The surface our binder covers is built from short stretches of helix and the loops beside them, with exposed phenylalanines set among glutamates and arginines. It belongs to bifunctional 4-hydroxy-2-oxoglutarate aldolase/2-dehydro-3-deoxy-phosphogluconate aldolase.

Here is the target: MNKEFLLQHLRTAGVLGVIRLQRGEDFVEIVRRLFEGGLSCIEITADTPGALRAVEEIIVKVENVVTGVGTVLDGPTARQAILAGAKFLVTPTVKLDVLEVAHRYGVPAIIGAMTPTEILTAWEAGADMVKVFPASVLGPKYLQEIHGPLPQIPLVPTGGITAENAGDFIRAGAAAVCVGSWLVDKKAIAEGRLEVLTERARQLVEAVRKARES

And here is our starting minibinder, 73 residues long: KTKEEKEHLRIQLPSLTPNFIYHLKYWIKYLKKAKEKGEKGDIEALKKAIKAFKFFLAFYGGNFNRLIKKLNE

Predicted structure:
Amino acid sequence: MNKEFLLQHLRTAGVLGVIRLQRGEDFVEIVRRLFEGGLSCIEITADTPGALRAVEEIIVKVENVVTGVGTVLDGPTARQAILAGAKFLVTPTVKLDVLEVAHRYGVPAIIGAMTPTEILTAWEAGADMVKVFPASVLGPKYLQEIHGPLPQIPLVPTGGITAENAGDFIRAGAAAVCVGSWLVDKKAIAEGRLEVLTERARQLVEAVRKARES
Amino acid sequence: KTKEEKEHLRIQLPSLTPNFIYHLKYWIKYLKKAKEKGEKGDIEALKKAIKAFKFFLAFYGGNFNRLIKKLNE
């Protein structure tokens, strides 16, 4: 798989969905329902039970979704995720050992950071994008402030993002937005109401598309 | 098994075309920027972008063909 294609696919999608669940689910069906709404990039968190098996299944059964693994905390986990077929890796904090493994295997790395020093540290170590948390607390203006001195660093805000505020982050210069619990609604999943996921994915993707066309 | 696979493909197929068109729109913008870099002398940026675009086409082209073939079986 080509790294430049994967990075450009993440940018063109503009939305990265996060699946963090407490037990095994029908992950293929969840991802299919998200794709029906237009979501084409997802990460499954490494702490989700059955995550790597789910990645293996999703890649085979839902081919038009680029699937990564999030909450990658060390090199061995990064290696296992890549072996399962993960197309990108996401960390919650600056993890240089994860970057080393990702680079070794030509896999995009989205590295978690918050402060300018952490963001630049991740970038200089080879991060392909930097995930900024907690986005809703920091606000879209924070991205603009970071991009003043560091305009070359693609930022992916995460934390508290919904269809209602995603556009603000895109207009402030986000390369993409990362959305978790609002999108992947645990109650709807438990109740078998997967159409909620489709509707929220549609709202989110449309909000991003509108913001890009402003 | 095969019936279940066909049903999953039928659910997936209506989303493929809108998803491809959405991505293609932004791929064209990316390629235009890469062309401008090539005109300014950065030929490697242009080559890299063209190679990545070929992967994008294969990513969707093969999937469309497989999905359509499966639905017709």
């Amino acid at each position: 798989m080509n790294k430049e294609f994967l990075l450009q696919h993440l940018r063109t999608a503009g939305v990265l969905g996060v699946i963090r669940l407490q037990r095994g689910e029908d992950f293929v069906e969840i991802v299919r329902r998200l794709f029906e709404g237009g979501l084409s990039c997802i990460e499954i968190t490494a702490d989700t039970p059955g995550a790597l098996r789910a990645v293996e299944e999703i890649i085979v059964k839902v081919e038009n979704v680029v699937t990564g693994v999030g909450t990658v905390l060390d090199g061995p986990t990064a290696r296992q995720a890549i072996l399962a077929g993960a197309k990108f890796l996401v960390t919650p904090t600056v993890k240089l050992d994860v970057l080393e493994v990702a680079h070794r295997y030509g896999v995009p790395a989205i590295i978690g950071a918050m402060t300018p020093t952490e963001i630049l540290t991740a970038w200089e170590a080879g991060a392909d994008m930097v995930k900024v948390f907690p986005a809703s607390v920091l606000g879209p203006k924070y991205l603009q402030e970071i991009h003043g001195p560091l305009p070359q660093i693609p930022l992916v805000p995460t934390g508290g993002i919904t269809a209602e505020n995603a556009g603000d982050f895109i207009r402030a210069g986000a390369a993409a937005v990362c959305v978790g619990s609002w999108l992947v609604d645990k109650k709807a999943i438990a109740e078998g109401r997967l159409e909620v996921l489709t509707e929220r994915a549609r709202q989110l993707v449309e909000a991003v598309r509108k913001a890009r066309e402003s | 098994k095969t019936k279940e696979e066909k049903e999953h493909l039928r659910i997936q197929l209506p989303s493929l075309t809108p998803n491809f068109i959405y991505h293609l729109k932004y791929w064209i913008k990316y390629l235009k920027k890469a062309k401008e870099k090539g005109e300014k002398g950065d030929i490697e940026a242009l080559k890299k972008a063209i190679k990545a675009f070929k992967f994008f086409l294969a990513f969707y082209g093969g999937n469309f063909n497989r999905l359509i073939k499966k639905l017709n079986e």

All the structures and binding outcomes here are computed, not measured. We make each mutant from the best sequence so far, the working design, and compare the two.

For the Y30S mutant, the interface is predicted to bind worse. Y30, on the binder's first helix, lies against target E4 and Q8 and hydrogen-bonds to E4. Serine probably covers too little of that patch, although the mutant has no reliable pose to check.

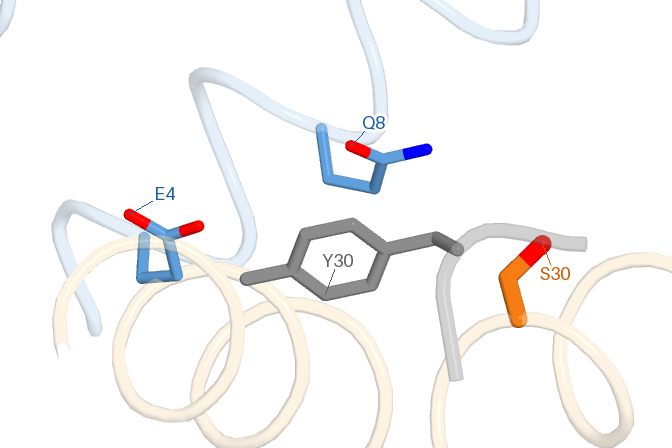
Y30S is overlaid on the earlier pose, with the old side chain gray, the new one orange, and target E4 and Q8 blue. These views use one predicted model apiece and draw its polar contacts as dashes; the description keeps to bonds found in a majority of the models.

Once H23S, F55Y and F56Y are made, the binder is expected to grip more loosely than the working design. Binder H23 touches target H9, T12 and A13 and hydrogen-bonds to S40, while both phenylalanines, on the second helix, meet target F5. Shortening the histidine or burying new hydroxyls could each be costly.

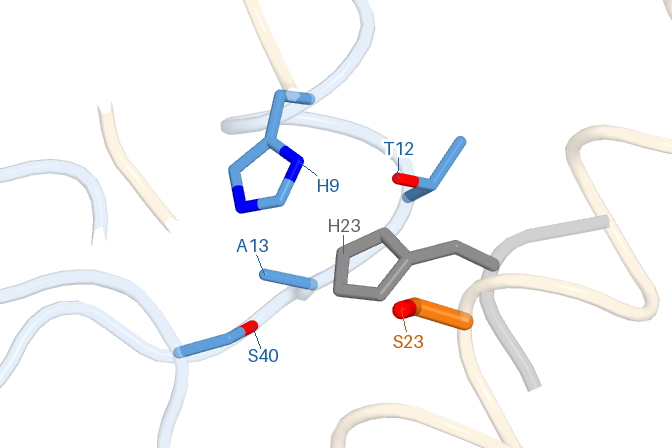
H23S is overlaid on the earlier pose beside target H9, T12, A13 and S40.

The binder with A52L is a stronger predicted hit, and becomes our working design. Both side chains reach from the second helix to target E4 and F5, but leucine may cover the ring more fully. Elsewhere, binder N19 gains a hydrogen bond to target S40, and binder Y30 lets go of target E4.

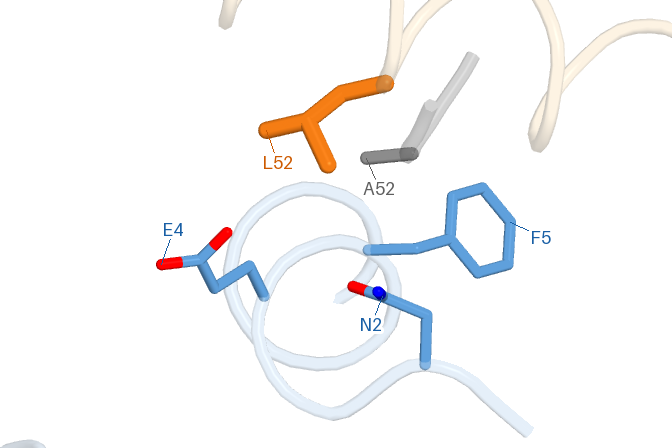
A52L appears with target N2, E4 and F5.

With S15N, predicted affinity goes sharply down. S15, on the first helix, rests against target F35. The mutant cannot be placed with confidence, but a larger polar amide plausibly makes a poor neighbour for that ring.

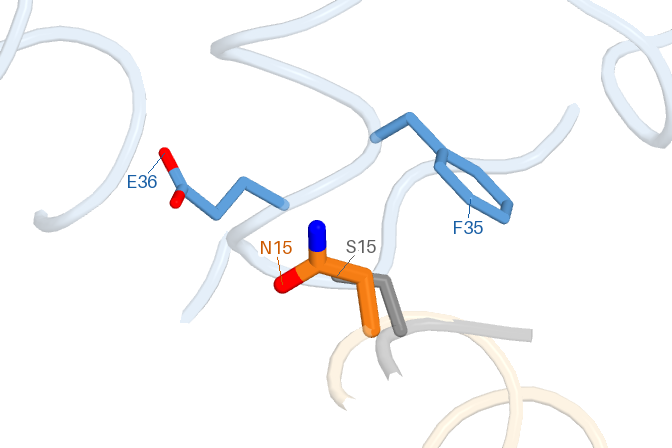
S15N appears with target F35 and E36.

For the mutant combining Y22M, K25V and Y60E, the modelled interface binds far worse. Y22, on the first helix, touches target A13, V205 and R209, and hydrogen-bonds to R212 and the A13 backbone. Binder K25 forms a salt bridge with target E213, and binder Y60 leans on target H9. Aromatic rings and a charge pair go together, so we cannot divide the blame.

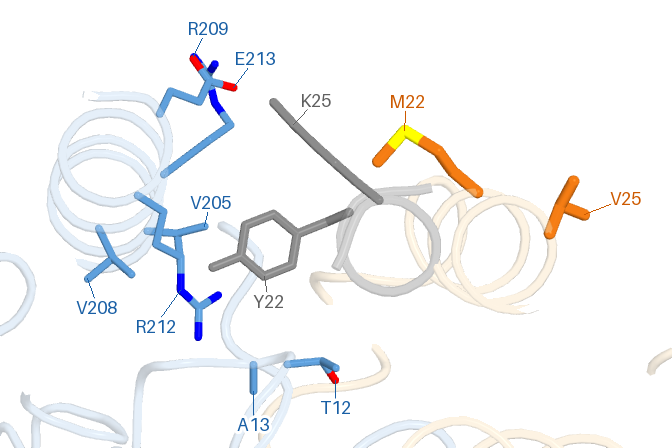
Y22M and K25V are overlaid on the earlier pose near target A13, V205, R209, R212 and E213.

Once Y26I is made, the predicted grip is far looser. Y26, a helical turn beyond binder Y22, lies against target T12 and R212. Isoleucine is hydrophobic too, which suggests that the tyrosine's reach or flat face matters.

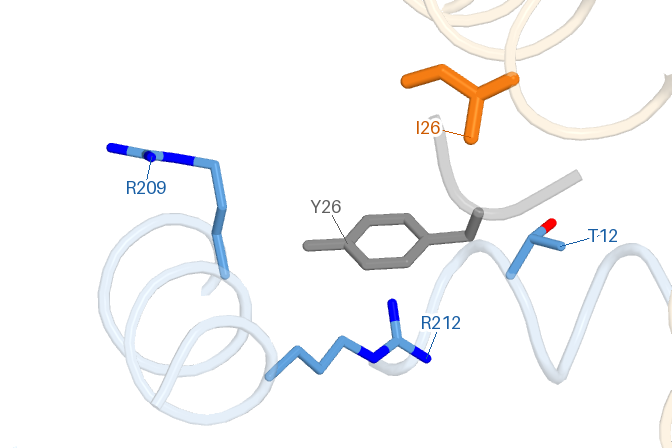
Y26I is overlaid on the earlier pose beside target T12, R209 and R212.

The binder with Y22Q is a far weaker predicted hit. Now we have position 22 in isolation. Glutamine can hydrogen-bond, but presumably cannot replace a ring spread across target A13, V205 and R209.

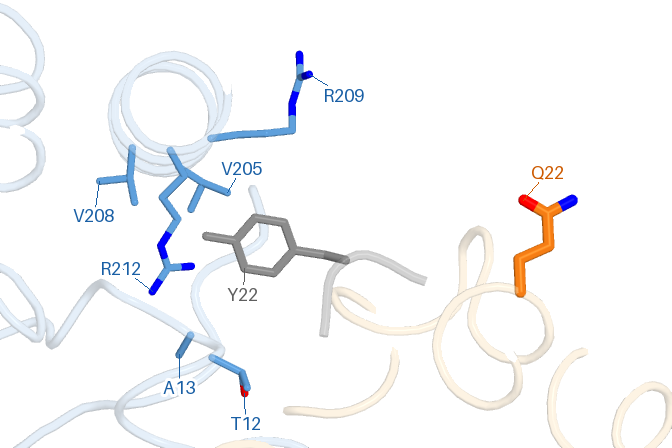
Y22Q is overlaid on the earlier pose among target A13, V205, R209 and R212.

With H8R, L16A and Y26D, computed affinity falls steeply. Along the first helix, H8 hydrogen-bonds to target R32, and binder L16 touches target N64. No dependable pose emerges, but arginine could repel R32, alanine offers less surface, and aspartate gives up the ring against target T12 and R212.

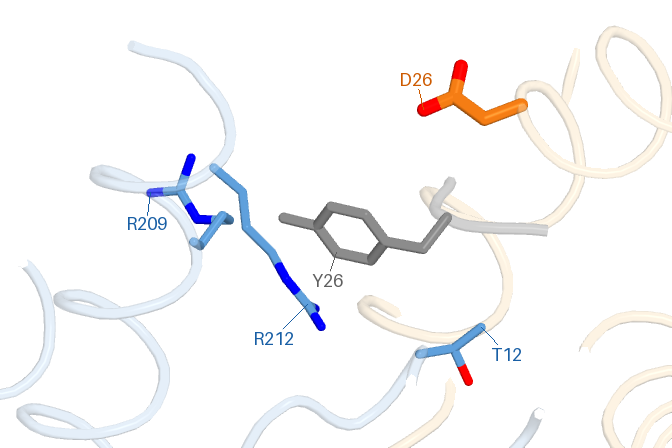
Y26D is overlaid on the earlier pose near target T12, R209 and R212.

For the S15Y mutant, the interface is predicted to bind far worse. You might expect a ring to stack on target F35, where serine sat. Perhaps there is no room for one, though the mutant's placement is too uncertain to say.

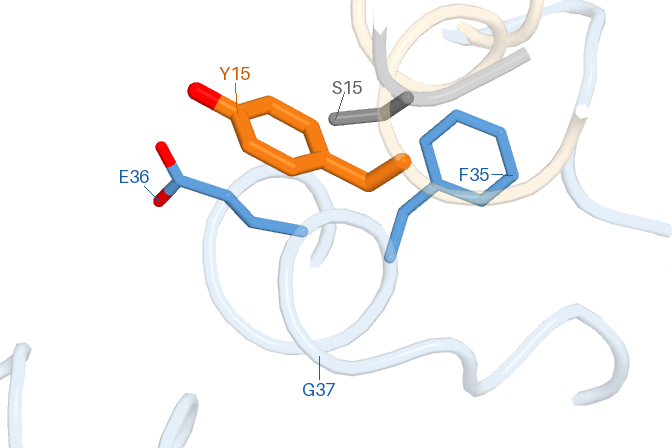
S15Y is overlaid on the earlier pose beside target F35, E36 and G37.

Once L52N is made, the binder is expected to hold far more loosely. Asparagine is roughly the size of the leucine that covers target E4 and F5, so polarity is the likely problem: an amide gives up water and gets little back from a phenyl ring.

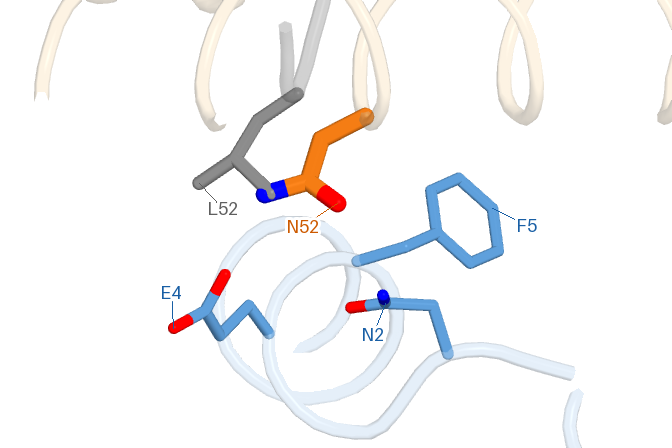
L52N appears with target N2, E4 and F5.

The binder with K25Y, Y26Q and R66N is a much weaker predicted hit. We remove the charges that pair binder K25 with target E213 and binder R66 with target E63, along with the ring at 26. That last loss could suffice, judging by Y26I, but it is not isolated here.

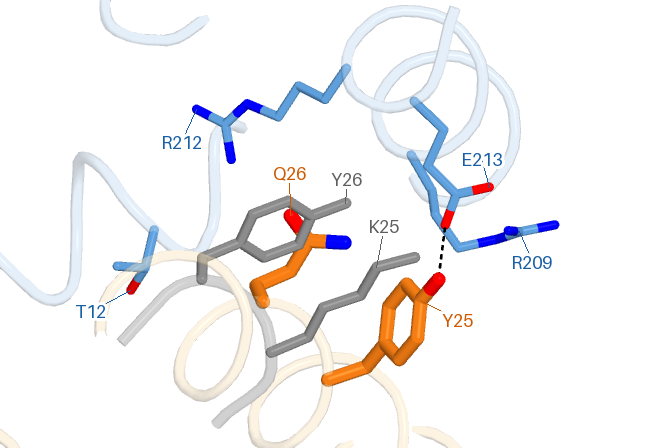
Y26Q and K25Y appear with target T12, R209, R212 and E213.

With H8Q, Y30H and K48Y, predicted affinity drops a long way. In the working design, the histidine hydrogen-bonds to target R32, the tyrosine touches target Q8, and the lysine, on the second helix, pairs with target E4. Losing that salt bridge is one possible cause among several.

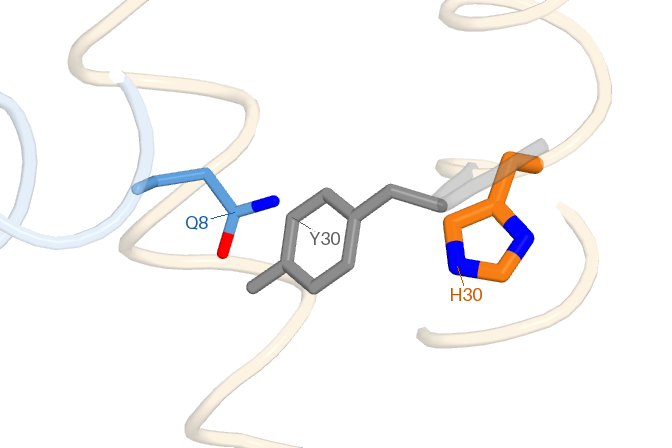
Y30H is overlaid on the earlier pose beside target Q8.

For the P18D mutant, the interface is predicted to bind better, and we carry it forward. Neither residue touches the target consistently in this comparison, so contacts don't explain the gain. Replacing proline may steady the first helix, or a negative charge may suit the target's arginines.

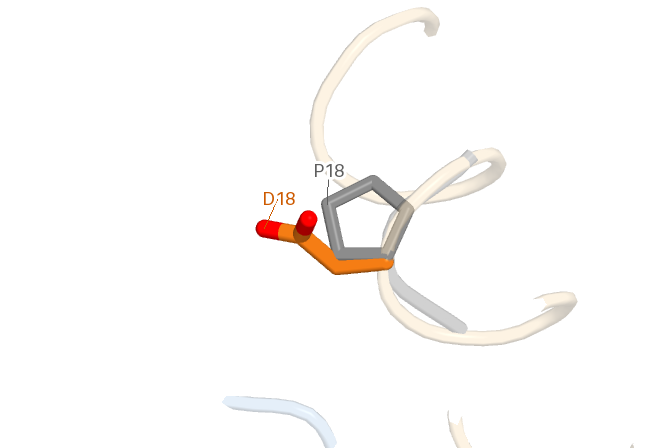
P18D appears with no target residue near enough to draw.

Once L16H is made, the modelled grip is far looser. Histidine keeps leucine's contacts with target F35 and N64 and even adds a hydrogen bond to N64, while binder F59 loses touch with target H9. A new hydrogen bond need not repay the cost of burying a polar group, and that may be what we see here.

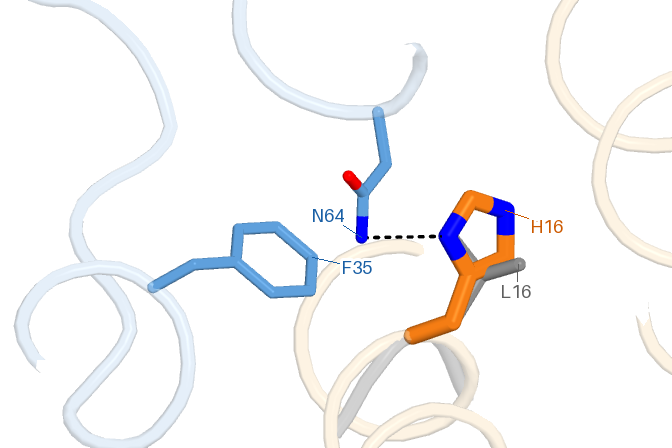
L16H appears with target F35 and N64.

The binder with S15V is a stronger predicted hit, so valine stays. Serine touches only target F35, whereas valine also reaches E36. Binder H8 and Q12 gain contacts along the same target helix, although binder N19 and Y22 lose hydrogen bonds to target S40 and A13, respectively. Taken with asparagine and tyrosine, this suggests a site for something compact and nonpolar.

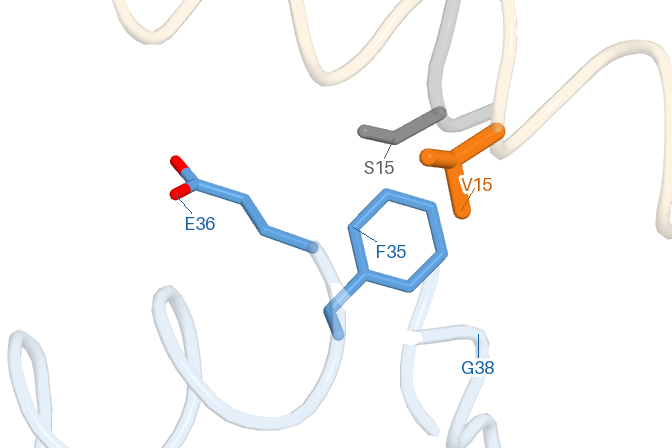
S15V appears with target F35, E36 and G38.

With Y30V, L52A and F55S, computed affinity goes up, and we keep all three mutations. Valine touches target Q8, where the tyrosine no longer has a stable contact. Alanine still meets target E4 and F5, and serine keeps phenylalanine's contact with F5 while giving up target N2. Binder K48 now also rests against target E4, and binder N63 hydrogen-bonds to the backbone of target E63. Notice that we have undone A52L. Smaller side chains may let the helices settle differently, but no single mutation can take the credit.

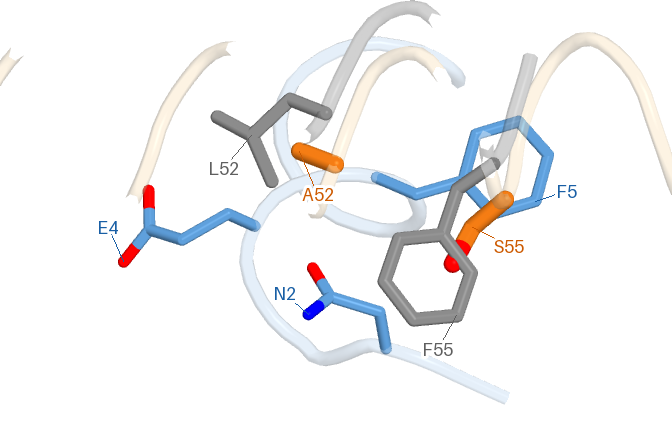
L52A and F55S appear with target N2, E4 and F5.

For the Y22R mutant, the interface is predicted to bind far worse. Arginine still touches target R209, but loses tyrosine's contact with T12 and hydrogen bond to R212. Binder D18 loses the salt bridge it has by now formed with R209, and binder N19 loses hydrogen bonds to target G38 and R209. Charge repulsion plausibly adds to the cost of removing the ring.

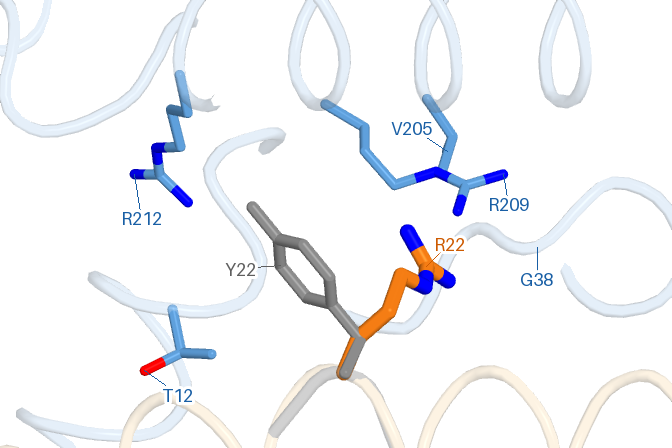
Y22R appears with target T12, G38, V205, R209 and R212.

Our best design therefore carries S15V, P18D, Y30V and F55S. Its interface is modelled with confidence, and it is predicted to bind far better than the start.

Here is its sequence: KTKEEKEHLRIQLPVLTDNFIYHLKYWIKVLKKAKEKGEKGDIEALKKAIKAFKSFLAFYGGNFNRLIKKLNE

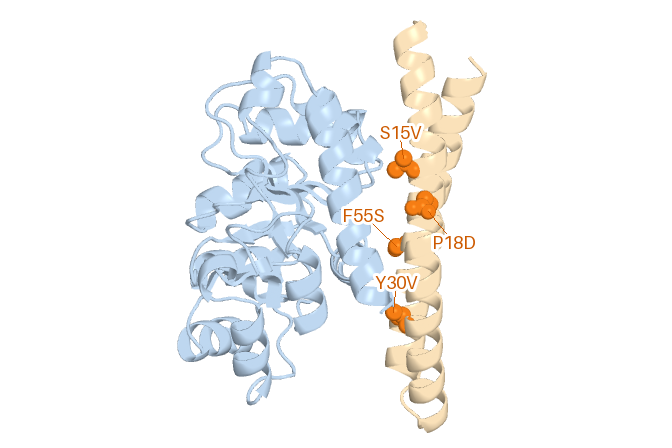
The whole complex shows the target pale blue, the binder pale orange, and side chains that differ from the start as orange spheres.

So what does this target want? On the binder's first helix, the predictions favor tyrosines at 22 and 26, facing the region of target T12, R209 and R212, with aspartate at 18. Against target F35, they favor compact valine at 15 and leucine at 16.

Around target F5, the favored design keeps binder W27, F56 and F59, with smaller residues at 30, 52 and 55 as a set. It also keeps the salt bridges from binder K48 and R66 to target E4 and E63, though neither is tested alone. The predictions argue against losing either tyrosine, against an amide or a bulky ring at 15, and against histidine at 16 or asparagine at 52, where polar groups would face the target's phenylalanines.